# Mutating a minibinder against a Rhodococcus EthD domain-containing protein

The surface this minibinder covers on the EthD domain-containing protein from Rhodococcus is mostly helical and largely nonpolar. Alanines lie among a phenylalanine, a leucine, a proline and a glutamine, while neighboring strands add an isoleucine and histidines.

Target sequence: MHTLMVLYGRPDDHDAFRAYYRDTHLPIARKLPGVRAIRHTVDIAAAEGPTPFAAIFEADFDSAEEMFAALASPEGAAAQADVPHFATGGVQILHFEPTST

Starting binder, 93 residues: GRRLLETGNYKAIINVADEELIPESLVERIEELFYEGKLKEIEELAEKFAKEKGLTFISYPFALYYKGWKYIQMAIFDKEDEPILPIMILEKQ

Predicted structure:
């Protein structure tokens, strides 16, 4: 199991970010091949003060190789190319092999 | 179709999603540059081709790292914003 995680920073216009993310970006991101599960949220709380993030997206794959194949696909290219259209607060892209207890 | 290229220090995944818009001569030149280790020239070639054809070229501003490899992506899109030549390059760190 390998998880792709995308952290979106605070945008210039929070309402515009949320609308575009929901209505345009997520339909594109859902087309990633080989995805076993997707989790995302735009409702993020911090322990103190305002959250530094506007959204979190996670996608699970059977392996890192399947994640990179998805990113290299036309669908992956389209999803990554769409990010600058709405992510004015920047993006951090992480990936990891999750562990559970 | 998909092309998989490899040397000791580099790998590439090249997806030709539109063989009518992406000529074989472009793919062959990209492959030559890859085997010559001229990875920046691949980006320049793809950008020049897209500009000459009135298409969009994007070089993604972020790289991913995994088990000693750096993953770099770029793509050409058609006029309908569909990706027609996604390229991923892996560079051994």
């Amino acid at each position: 199991m390998h998880t792709l995680m995308v952290l979106y920073g605070r945008p210039d216009d929070h309402d515009a970010f949320r609308a575009y993310y929901r209505d345009t970006h997520l339909p594109i991101a859902r087309k990633l091949p080989g995805v076993r599960a997707i989790r995302h949220t735009v409702d993020i709380a911090a322990a103190e003060g305002p959250t530094p993030f506007a959204a979190i997206f996670e996608a699970d794959f059977d392996s890192a190789e399947e994640m990179f194949a998805a990113l290299a696909s036309p669908e992956g290219a389209a999803a990554q190319a769409d990010v600058p259209h709405f992510a004015t607060g920047g993006v951090q892209i992480l990936h990891f092999e999750p562990t559970s207890t | 179709g998909r092309r998989l290229l490899e040397t000791g220090n580099y790998k590439a995944i090249i997806n030709v999603a539109d063989e009518e818009l992406i000529p074989e001569s472009l793919v062959e030149r990209i492959e030559e540059l890859f085997y010559e280790g001229k990875l920046k020239e691949i980006e320049e070639l793809a950008e020049k081709f897209a500009k000459e054809k009135g298409l969009t070229f994007i070089s993604y501003p972020f790289a991913l790292y995994y088990k000693g490899w750096k993953y770099i992506q770029m793509a050409i899109f058609d006029k309908e914003d569909e990706p027609i030549l996604p390229i991923m390059i892996l560079e051994k760190q």

The binder meets this surface with strands and loops. Its L64, Y66, Y71 and M88 gather around target F68, its Y60 and F77 cover the region of target A77 and A81, and its N15, Y60, Y65 and Q73 supply hydrogen bonds.

All structures and changes in binding here come from computation, not measurement. Each mutant is compared with the working design, the best sequence up to that point.

## 1. L64K

L64K leaves the modelled interaction about the same and is not kept. The binder's strand leucine rests against target F68 and I93, whereas lysine finds no lasting partner. Binder L90 now reaches target F68, which may offset the loss.

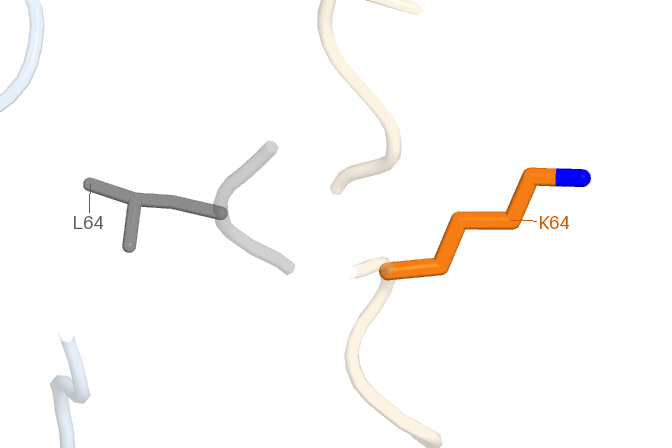
L64K, with the old binder laid onto the new pose, the old side chain gray and the new orange; target residues, blue in other close-ups, are too distant to draw. Dashes in these pictures mark polar contacts in a single prediction; the discussion ignores those that don't recur across predictions.

## 2. Y66F+M88Y

Y66F+M88Y is computed to be strongly unfavorable and is dropped. In the working design, binder Y66 touches target H2, A64, F68 and H95, while binder M88, on another strand, touches target F68, L71 and A72. The mutant cannot be placed reliably. A rigid ring may fit poorly where flexible methionine sat, but this pair alone cannot assign the cause.

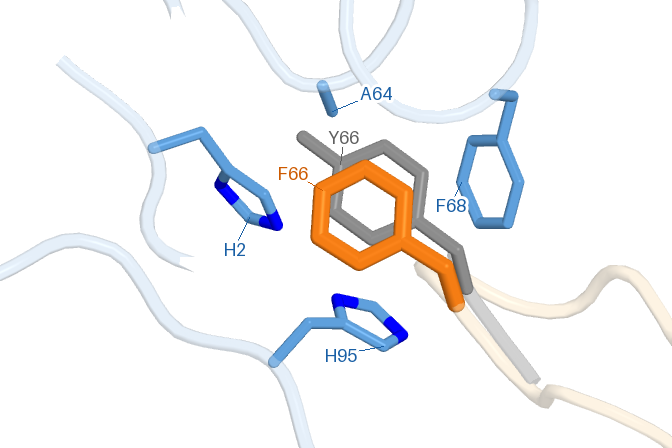
Y66F with target H2, A64, F68 and H95.

## 3. S59L

With S59L, the modelled interaction gets stronger, and the mutation enters the working design. Neither side chain at this strand position holds a contact with the target, so contacts do not explain the gain. Leucine might steady the strand leading to binder Y60.

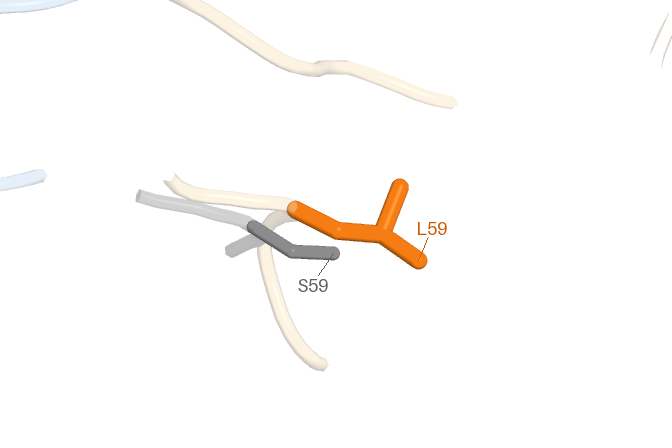
S59L, with no target residue near enough to draw.

## 4. Y66V+M88R

Y66V+M88R makes the modelled interaction much weaker and is discarded. Both strand positions normally lie against target F68, and no dependable pose emerges once they change. Valine has less reach than tyrosine, and arginine brings charge to a nonpolar patch, so either could be responsible.

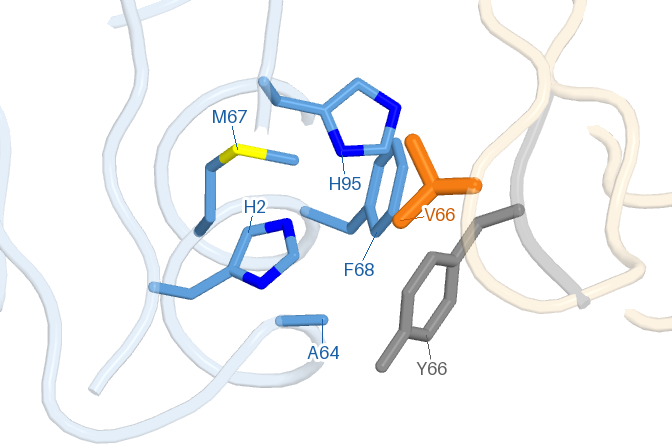
Y66V laid onto the earlier design's pose, with target H2, A64, M67, F68 and H95.

## 5. A17L+Q73R

A17L+Q73R is computed to be highly unfavorable, so the working design stands. Binder A17, in a loop, only grazes target P74, while the binder's strand residue Q73 hydrogen-bonds to target Q80 and the backbone of L71. The mutant's placement is uncertain. Arginine is longer than glutamine and its side chain cannot accept hydrogen bonds, which may disrupt this arrangement, though leucine could contribute.

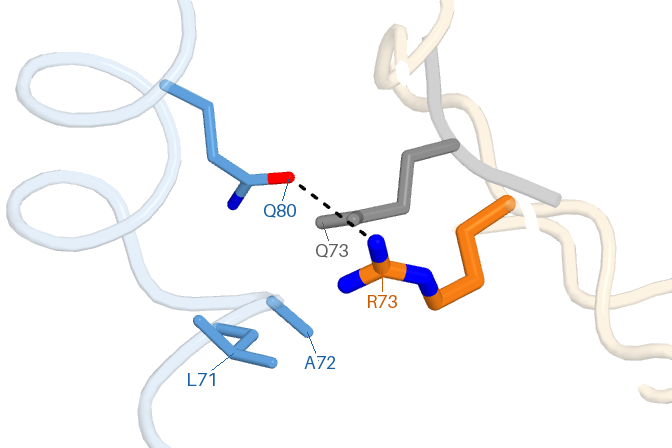
Q73R with target L71, A72 and Q80.

## 6. N15F

N15F is computed to be neutral and is not adopted. On a binder strand, asparagine hydrogen-bonds to the backbone of target A72 and touches P74. Phenylalanine gives up that bond and lies across target A72, S73 and P74, so broader packing appears to compensate.

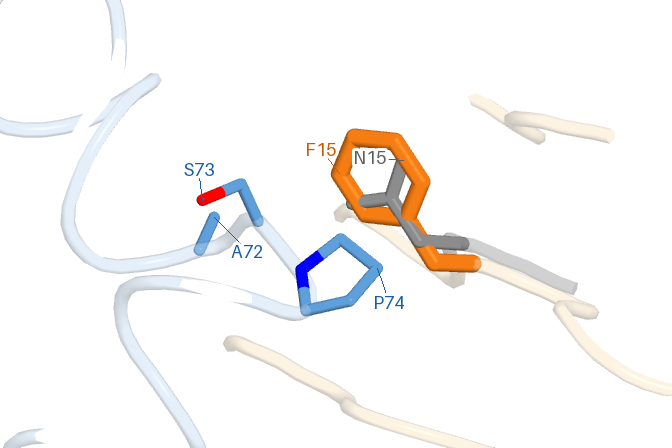
N15F with target A72, S73 and P74.

## 7. N15S+I58L

For N15S+I58L, the modelled interaction gets weaker, and neither mutation is kept. Serine loses the asparagine's contacts with target A72 and P74, while strand position 58 goes from skimming target A81 to resting on it. Binder F62 gains target V83 and V91, but binder M88 loses target F68. The new packing apparently fails to repay these losses, although the two mutations' effects cannot be separated.

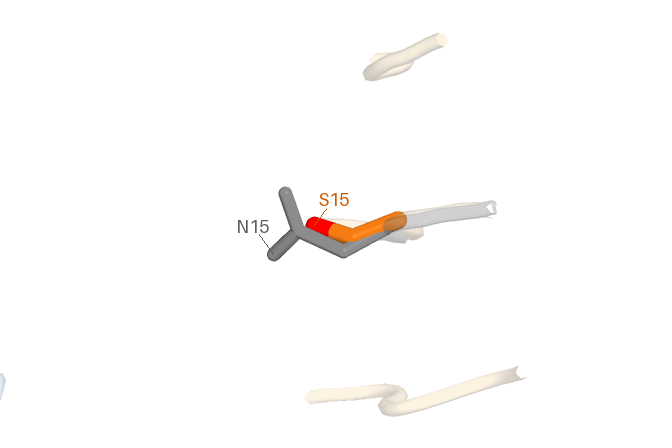
N15S, with the old binder laid onto the new pose and no target residue within drawing range.

## 8. L55F+Y60F

L55F+Y60F is computed to be favorable, and both loop mutations are carried forward. Position 55 has no lasting target contact before or after. Binder F60 loses tyrosine's hydrogen bond to the backbone of target A77 but still covers A77, Q80 and A81. Binder Q73 gains packing against target L71, as does binder F77 against target A77. Without its hydroxyl, the ring may settle better on this alanine-rich helix, though this mutant does not isolate that effect.

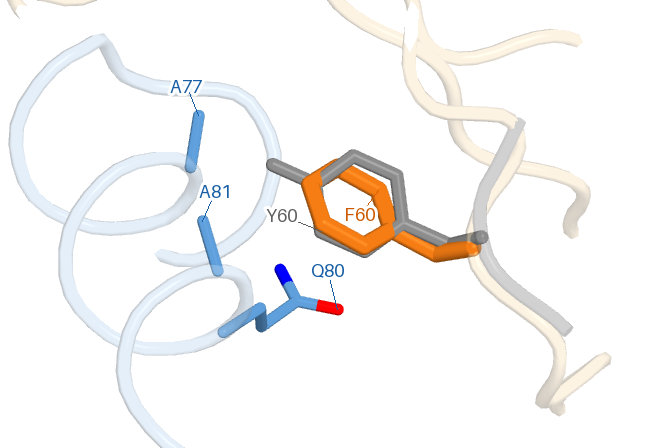
Y60F with target A77, Q80 and A81.

## 9. L90A

L90A strengthens the modelled interaction and joins the working design. Neither leucine nor alanine at this strand position consistently touches the target, so the contacts leave the result unexplained. A smaller side chain might give its neighbors room to settle.

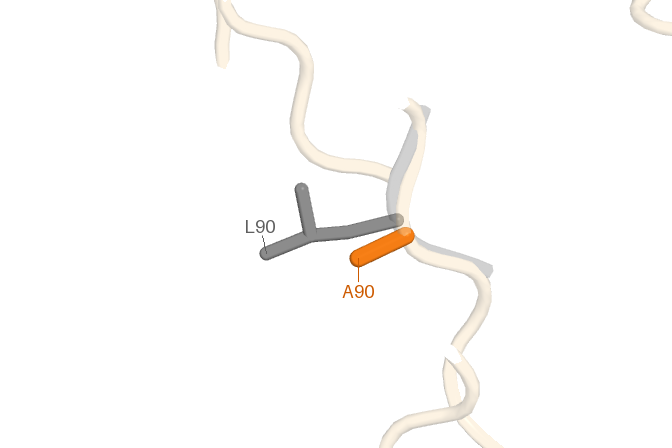
L90A, with no target residue close enough to show.

## 10. F77L+P83I

After F77L+P83I, the modelled interaction is essentially unchanged, and the pair is set aside. Leucine at binder strand position 77 loses the ring's contacts with target A77 and A81. Isoleucine at loop position 83 keeps target P74 and adds A77 and A78, while binder P86 loses target A77. Gains and losses along the helix plausibly cancel.

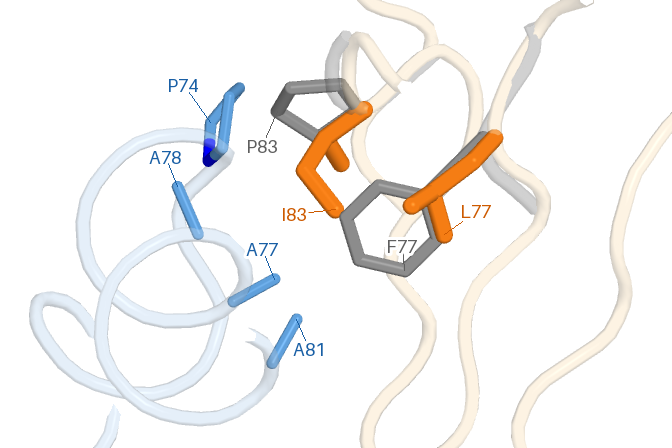
P83I and F77L with target P74, A77, A78 and A81.

## 11. Y66F

Y66F alone makes little computed difference, so tyrosine stays. The ring still meets target H2, A64, F68 and H95, although binder Q73 loses its hydrogen bond and packing with target L71. The hydroxyl seems dispensable, which points to M88Y, or the combination, as the likelier problem in mutant 2.

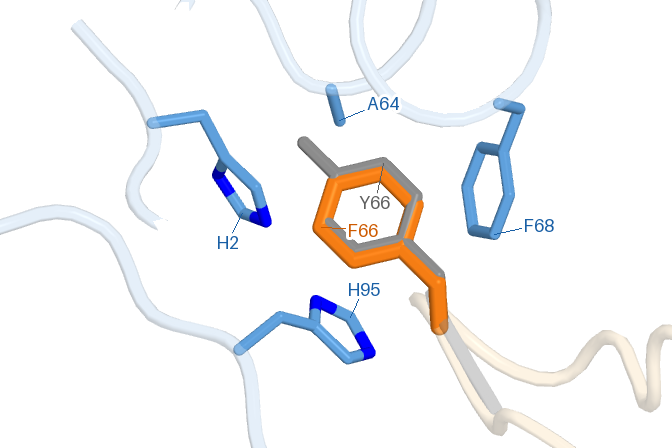
Y66F beside target H2, A64, F68 and H95.

## 12. A17L+F62W

A17L+F62W is computed to be neutral and is not retained. Leucine touches target P74, as alanine does. At binder loop position 62, tryptophan keeps target I93, adds Q80, V83 and V91, and hydrogen-bonds to Q80. Meanwhile, binder Q73 lets go of target L71 and binder P86 of target S73, perhaps offsetting the gains. That A17L is tolerated here casts suspicion on Q73R in mutant 5.

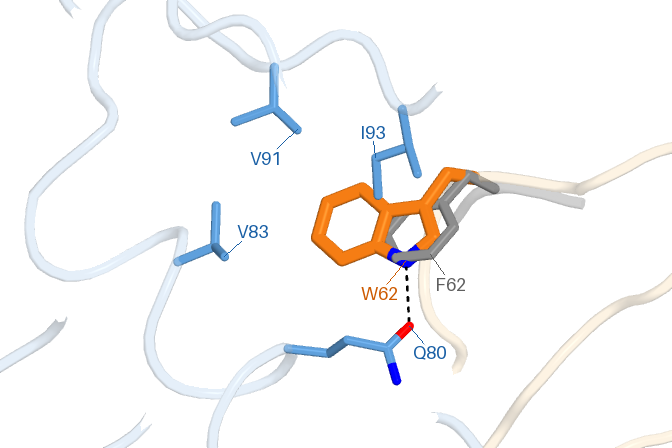
F62W with target Q80, V83, V91 and I93.

## 13. A17W+P83W

With A17W+P83W, the modelled interaction gets far weaker, and the pair is rejected. Both original loop residues touch target P74, and the mutant has no trustworthy pose. Two tryptophans may crowd the same spot, and removing proline could also loosen its loop.

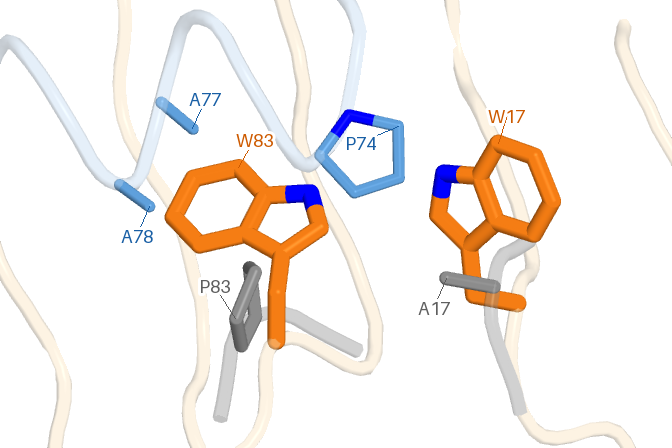
P83W and A17W with target P74, A77 and A78.

## 14. G8E

G8E has no appreciable computed effect and is left out. Neither residue at this binder loop position engages the target steadily, so the added charge probably faces solvent.

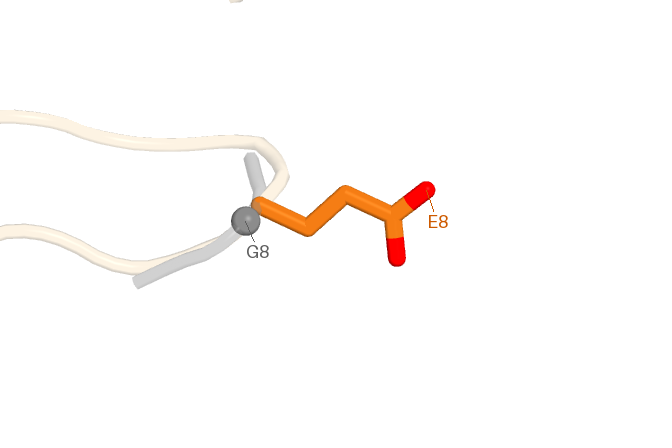
G8E, with no target residue near enough to appear.

## 15. I13L

Under I13L, the modelled interaction holds level, and isoleucine remains. Either side chain reaches from the binder's strand to target A72, suggesting that this nonpolar contact tolerates different branching.

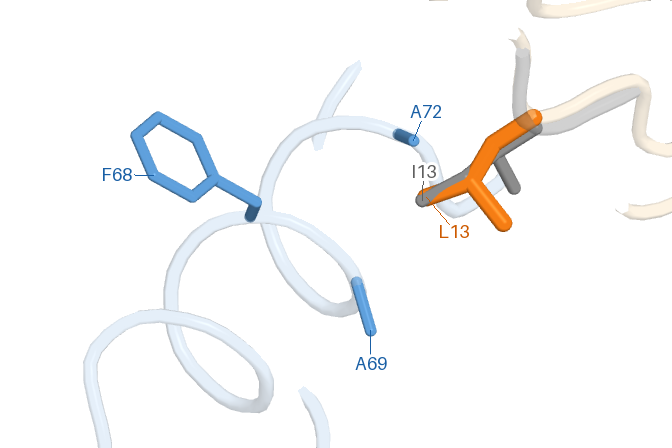
I13L with target F68, A69 and A72.

## 16. F55L

F55L is computed to be neutral, so the working design keeps phenylalanine. Neither loop residue maintains a target contact, although binder A17 loses target P74 and binder P86 loses target A77. Because this reversal costs little, Y60F is the likelier source of the gain in mutant 8.

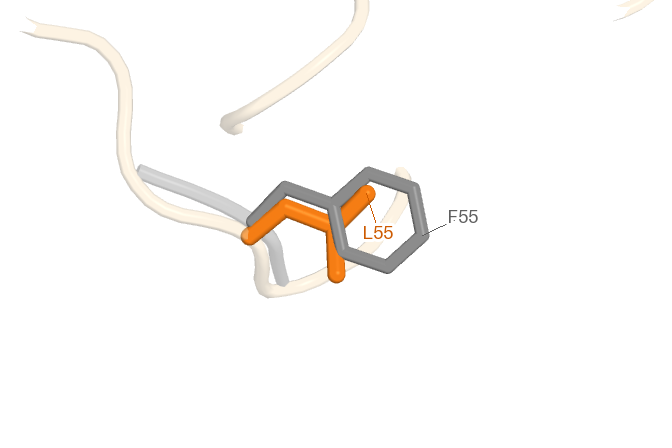
F55L, with no target residue close enough to draw.

## What the target wants from a binder

The best design carries L55F+S59L+Y60F+L90A. Its predicted interaction is far stronger than the starting binder's, and its interface is modelled with confidence.

Final sequence: GRRLLETGNYKAIINVADEELIPESLVERIEELFYEGKLKEIEELAEKFAKEKGFTFILFPFALYYKGWKYIQMAIFDKEDEPILPIMIAEKQ

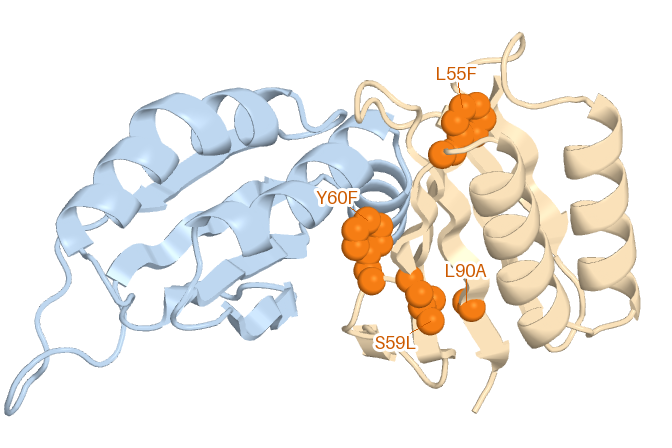
The whole final complex, with the target pale blue, the binder pale orange and side chains that differ from the start as orange spheres.

The predictions favor nonpolar cover around target F68, with an aromatic ring at binder position 66 and methionine at 88, supported by Y71 and the more replaceable L64. Over target A77, Q80 and A81, they appear to prefer phenylalanine at binder position 60. Binder Q73 supplies hydrogen bonds to target L71 and Q80, and the backbone of binder Y65 bonds to target H95. Near target A72, binder position 13 accepts isoleucine or leucine, and position 15 accepts either a hydrogen-bonding asparagine or a broadly packing phenylalanine. Away from direct contact, leucine at 59 and alanine at 90 are favored.

The combinations to avoid, according to the predictions, put tyrosine or arginine at binder position 88, valine at 66, arginine at 73, serine at 15, or tryptophan at both 17 and 83, although each of these warnings rests on paired mutations.